Side-chain swaps in a nanobody against a Desulfarculaceae thioredoxin-like protein

The target was a thioredoxin-like fold domain-containing protein from Desulfarculaceae.

Target sequence: MKDVRQIKVNGHQVGIRGLDRVLEELAPAYAPEREEELAAQLMERLRHENYIPDSARQAYAQALRDQLRRAVGLEPLSASSGGLSIQVACGGCAGGDQLLQAVYDALSRLGLSGEVERVSDALEIAALGLRGTPALVVNGEVKAVGSIPSAGQIDDWLGRAAEVKPSKH

Starting nanobody, numbered sequentially rather than by an antibody scheme: QVQLQESGGGLVEAGGSLRLSCLGSGLKSYIPLMGWFRQAPGKEREFVASIRRVSGKTNYADSVKGRFTISRDNAKNTVYLQMSSLKPEDTAVYYCAGIYGRSRSVWGQGTQVTVSS

Folding the sequences together gives this model.
């Protein structure tokens, strides 16, 4: 659903309801000296809609702080372990949710973790250089445009990307 | 609230140059991605160029690649589009756009660029 976003928390993919909504509310007020405060507000607001176990509180806090930083155009503090950056682009097309689920299924099958982002705004889609949607981009490289690739293709692309050292451009 | 204001449009002869500016107000907001679109009469709005705040990574439509250059002054929250080797088909209203937050876009009112043959 549009209101649930999958992120990596302590090696596990976790669905967070309301993440994008709360980030939109907090990001305009961002300043470097307010980052810790805003991250704490993000956690507190999300706890009303999500189950956050006490045993994983610190891991959630780190993951959510990294999401705040990404929302304001900064690098995550915990640099992506494994190096996978996955974007699913869909400006309201029917296949976006299906492709997003196929990516999560592939990560589970391969035992991999990564940053997964849904890209839906017209400017963001255009900024990726895409000529159609749905589209899959792995570590900045366009893998599929205009159709949903097979599970085997997704496994191959993600598996190979995870074997390559992370590149920061 | 975040607002965008374009300037620099006008009339120019084919082969000429023009520089567009887009000033963002609401300066406590970070705008991770800014860019330009254009719309000619009777046509759909099309992407022209984009630039990311942190990496500075740019992207261009094929029709303008090599002729247009997008740049950004993050301290002033301003984006520029340097247009060179202008052609009559570049005639359009040029819109500045930005993304703030995860999915919230903002658009300027547009500035007219007219290229005479």

The binding outcomes rested on interfaces in predicted structures, so both were computed rather than measured.

(1) The swap G101M, in CDR3 of the starting nanobody, gave a better predicted binder. Glycine had only grazed target E24 and A71, and methionine made similarly light contact with target D20, while binder S105 gained a hydrogen bond to target D121. The benefit may therefore have come partly from a change in how the loop sat. This variant became the parent, the design on which further swaps were made.

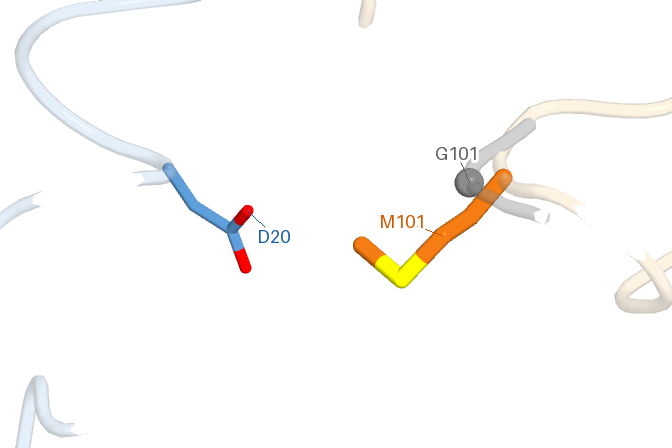
G101M near target D20, with the old binder laid onto the new pose, the old side chain in gray, the new one in orange and the target in blue. Only one of the repeated predictions is pictured each time, with dashes for its possible hydrogen bonds; some don't hold up in repeat predictions, and the text doesn't count them.

(2) With A97W, at the base of CDR3, predicted binding was far weaker than for the parent. Alanine had lightly touched target L123, and the variant could not be placed reliably on the target. There was probably too little room for tryptophan, and the swap was dropped.

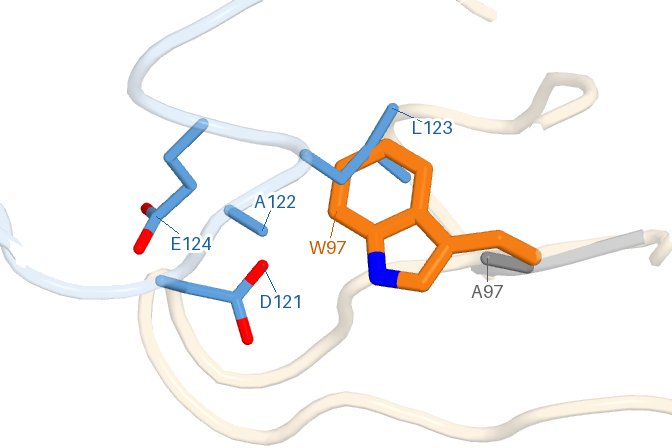
A97W beside target D121, A122, L123 and E124, with the variant laid onto the parent's pose.

(3) R102F, in CDR3, was predicted to improve binding. Arginine had formed salt bridges with target E117 and E124, but lay close to the like charge of target R70. Phenylalanine instead rested against target R5, D20 and L23, and binder Y30 gained contact with target P28. Ring packing and relief from repulsion plausibly outweighed the lost salt bridges. The swap was carried forward.

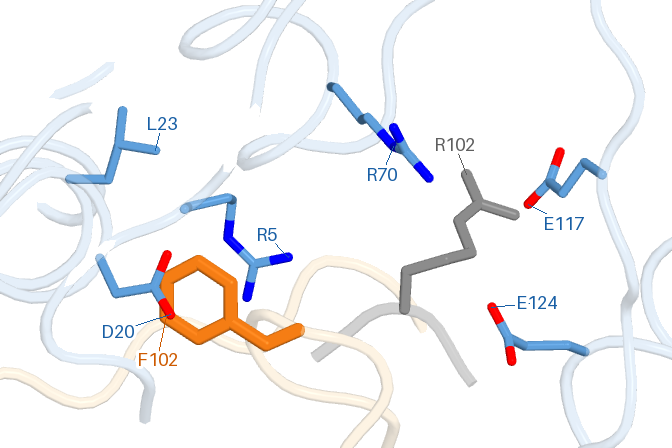
R102F among target R5, D20, L23, R70, E117 and E124.

(4) The CDR1 variant Y30I+L33Y was a much poorer predicted binder. In the parent, binder Y30 lay against target A27, P28 and V72, and binder L33 against target L123, E124 and A127. No dependable pose emerged for the variant. Removing a ring at one site or crowding the other could each have been responsible, and neither swap was kept.

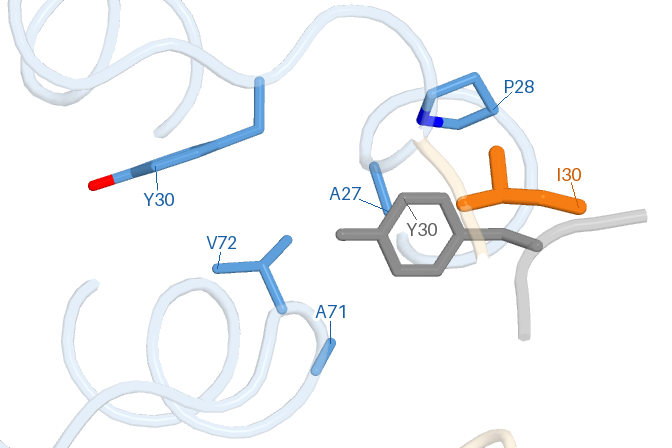
Binder Y30I with target A27, P28, Y30, A71 and V72.

(5) M34E+F102P, in CDR1 and CDR3 respectively, was predicted to impair binding severely. Glutamate, like methionine, only brushed target L123. Proline retained the contact with target R5 but lost those with D20 and L23, although binder P32 gained one with target G73. Possible causes included the lost ring, a constrained loop and a charge at position 34, which usually faces the nanobody core. The parent was retained.

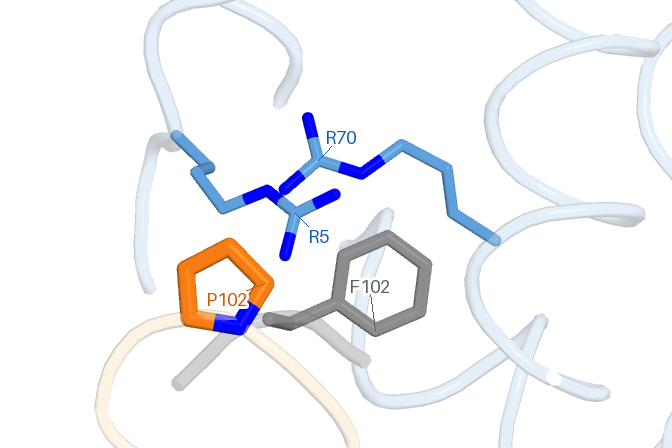
F102P near target R5 and R70, with the old binder laid onto the new pose.

(6) I99V, in CDR3, left predicted binding essentially unchanged. Valine met the same target residues as isoleucine, namely D121, L123 and E124, which suggested that either branched aliphatic side chain could cover this patch. The parent kept I99.

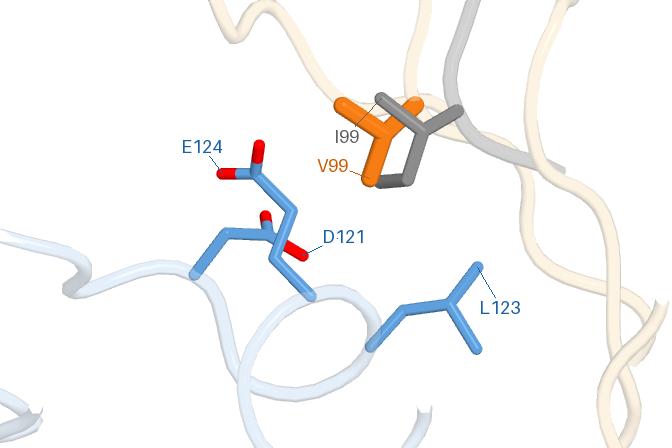
I99V against target D121, L123 and E124.

(7) The CDR3 swap A97Y produced a far poorer predicted binder. Whereas alanine had sat just within reach of target L123, the tyrosine variant had no trustworthy placement and was discarded. Together with A97W, this pointed to a site too tight for a large aromatic side chain.

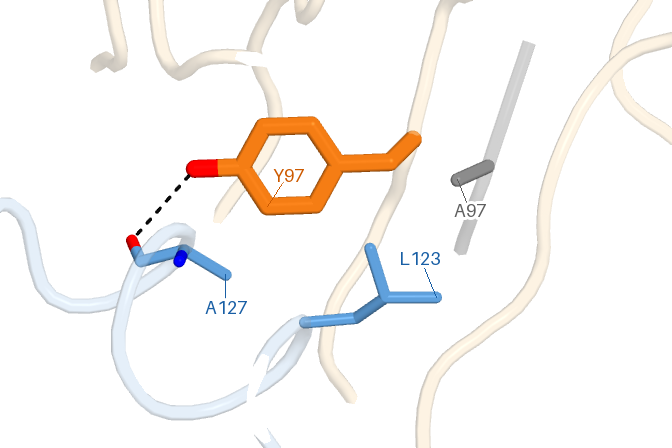
A97Y near target L123 and A127.

(8) For Y30V+S50G, spanning CDR1 and CDR2, predicted binding was much weaker. Binder Y30 had covered target A27, P28 and V72, while binder S50 had only skimmed target L123 and A127. The new contacts could not be assigned with confidence, and the parent stood. As in variant 4, a smaller residue at position 30 accompanied a large loss, but the second swap again prevented a firm attribution.

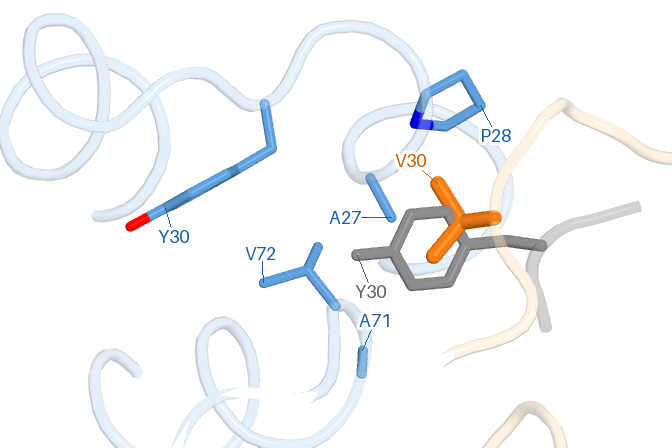
Binder Y30V with target A27, P28, Y30, A71 and V72.

(9) The adjacent CDR3 swaps A97F+G98V were predicted to impair binding greatly. Both original residues had made marginal contact with target L123, and the variant yielded no reliable complex. A ring at position 97 could have sufficed to explain this, although valine may also have disturbed a backbone shape that glycine allowed. Both swaps were abandoned.

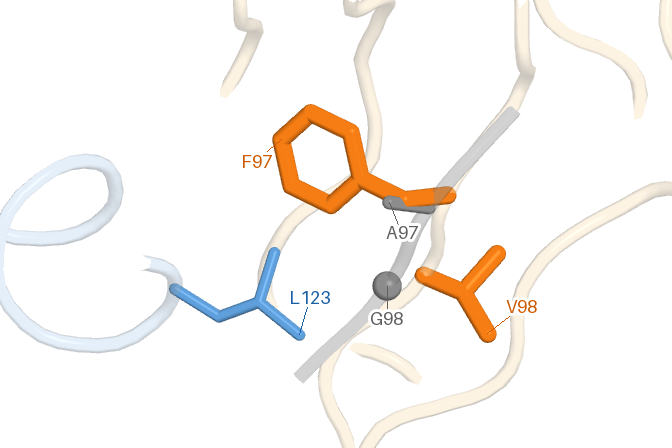
A97F+G98V beside target L123.

(10) Combining M34I in CDR1 with S105L in CDR3 gave a much poorer predicted binder. Position 34 still only grazed target L123, while position 105 exchanged a light contact with target D121 for packing against L123. These contacts did not readily explain so large a loss. Altered core packing or removal of a hydroxyl near the aspartate might have contributed, and the parent remained in place.

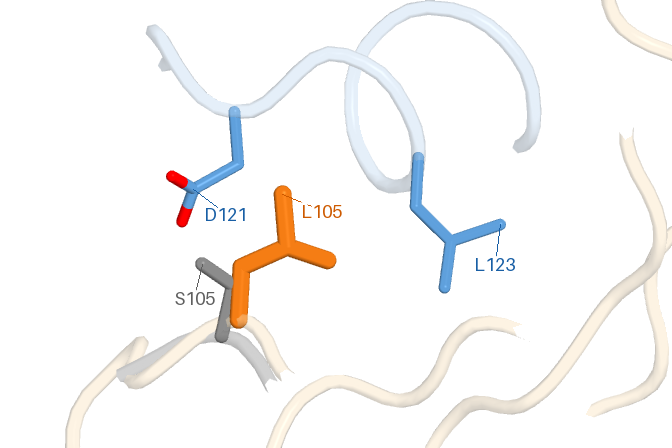
S105L with target D121 and L123.

(11) With N59V+S103R, in CDR2 and CDR3, predicted binding was stronger. Asparagine had hydrogen-bonded to the backbone of target A127, whereas valine packed against that residue. Serine had scarcely reached target E124, whereas arginine formed salt bridges with both E117 and E124. This restored a positive partner for the acidic pair once engaged by binder R102, a plausible source of the gain, though neither swap was tested alone. Both entered the parent.

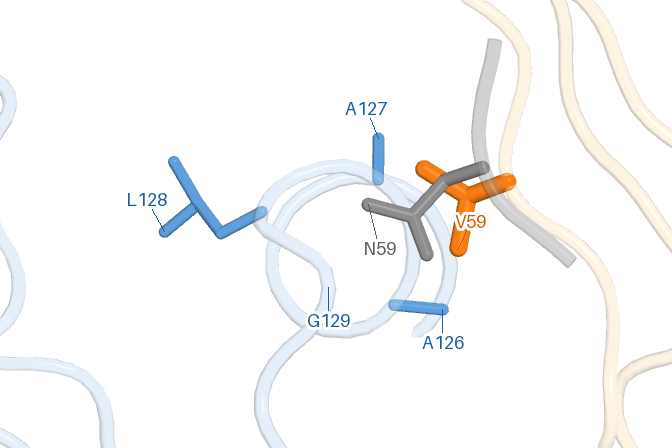
N59V near target A126, A127, L128 and G129.

(12) The variant P32Y+S55T, altered in CDR1 and CDR2, was a better predicted binder. Tyrosine preserved proline's contact with target V72 and extended it to G73. Threonine lightly touched target L74, where serine had had no consistent partner. Fuller coverage of this largely nonpolar stretch may have helped, although the two contributions could not be separated. Both swaps were carried forward.

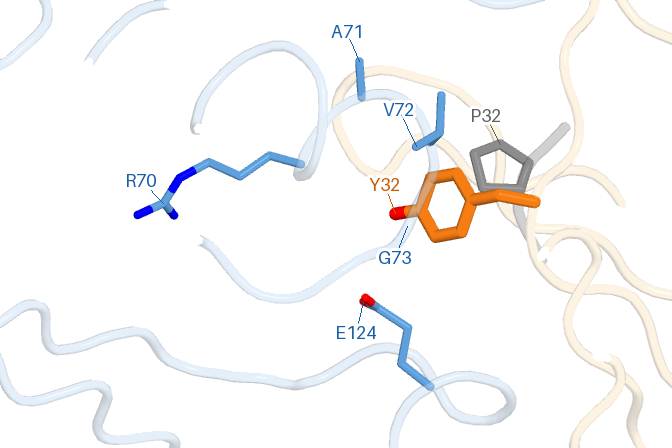
Binder P32Y with target R70, A71, V72, G73 and E124.

(13) After M34L+R104V, in CDR1 and CDR3, predicted binding was far weaker. Binder M34 and R104 had made only glancing contacts with target L123 and M1 respectively, and the variant's position on the target was uncertain, so the contacts offered little explanation. An effect on the nanobody's own shape was possible. Neither swap was kept.

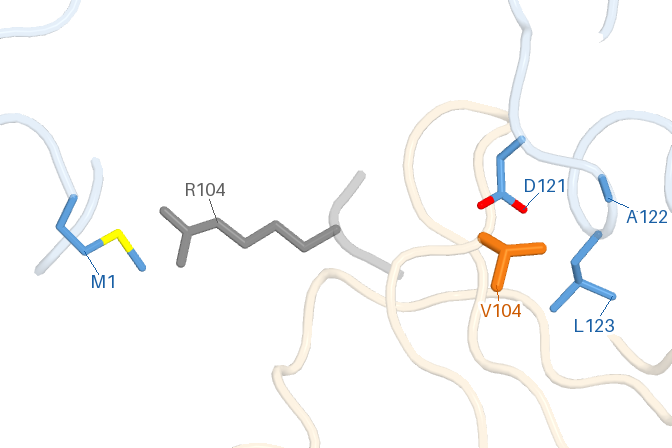
R104V with target M1, D121, A122 and L123, the variant being laid onto the parent's pose.

(14) The CDR3 variant F102Y was about as good a predicted binder as the parent. Tyrosine stayed against target R5 and D20 and hydrogen-bonded to both, but traded target L23 for M1. Binder M101 also gained packing with target M1 and D20, and binder R104 with target M1. The added contacts brought no net benefit, perhaps because they were offset by the lost leucine contact and the cost of removing water from polar groups. The parent kept F102.

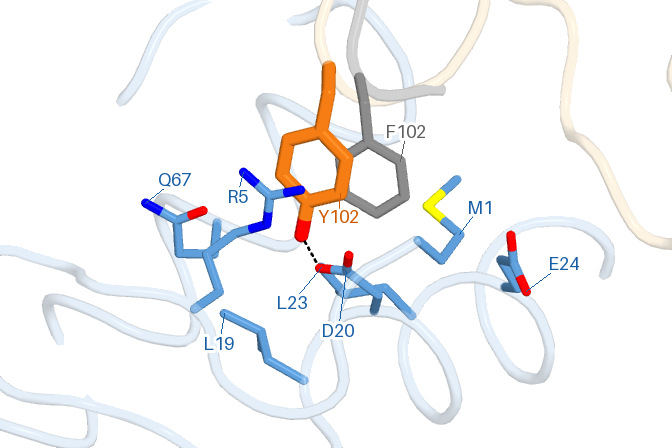
F102Y among target M1, R5, L19, D20, L23, E24 and Q67.

(15) G98L+F102M, both in CDR3, was predicted to impair binding markedly. Leucine, like glycine, only brushed target L123. Methionine kept the contact with target D20 but lost R5 and L23, while binder Y32 gained a hydrogen bond to target E124. Either bulk at position 98 or the missing ring at 102 could have caused the decline, and the pair was dropped.

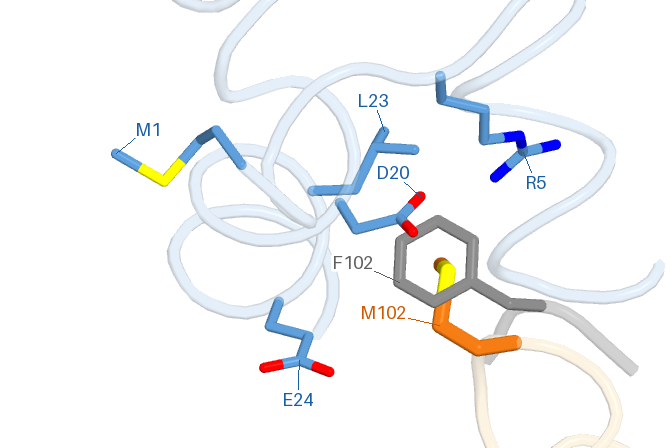
F102M with target M1, R5, D20, L23 and E24.

The best design overall was variant 12, which carried P32Y+S55T+N59V+G101M+R102F+S103R. It was a far better predicted binder than the starting nanobody, and its interface was modelled with confidence.

Final sequence: QVQLQESGGGLVEAGGSLRLSCLGSGLKSYIYLMGWFRQAPGKEREFVASIRRVTGKTVYADSVKGRFTISRDNAKNTVYLQMSSLKPEDTAVYYCAGIYMFRRSVWGQGTQVTVSS

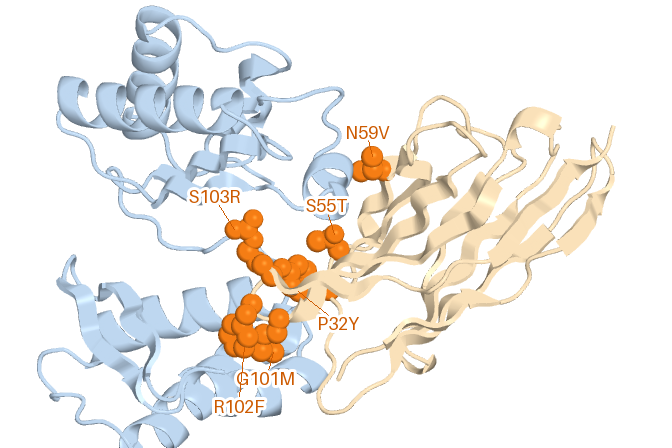
The whole final complex, with the target in pale blue, the binder in pale orange and side chains that differ from the start as orange spheres.

Taken together, the predictions favored broad nonpolar packing supported by well-placed charges. Binder L33, F37, F47, V59 and I99 covered the target stretch from D121 to A127, with valine serving about equally at 99. Aromatic Y30 and Y32 of the binder, along with V54, covered the region around target P28 and V72. Binder M101 lay against target L23, E24 and A71, and an aromatic ring at 102, either phenylalanine or tyrosine, suited the surface by target R5 and D20.

Among polar contacts, the favored design placed arginine at 103, paired with target E117 and E124, rather than at 102 near target R70. Binder K28 and D62 formed salt bridges with target E25 and R131 respectively, and binder S105 hydrogen-bonded to target D121.

The predictions most clearly disfavored large aromatic residues at binder position 97. They also argued for keeping binder Y30, M34, G98 and the ring at 102, although that evidence came only from paired swaps. Light contact with the target, as at binder A97, did not mean that a position was free to change.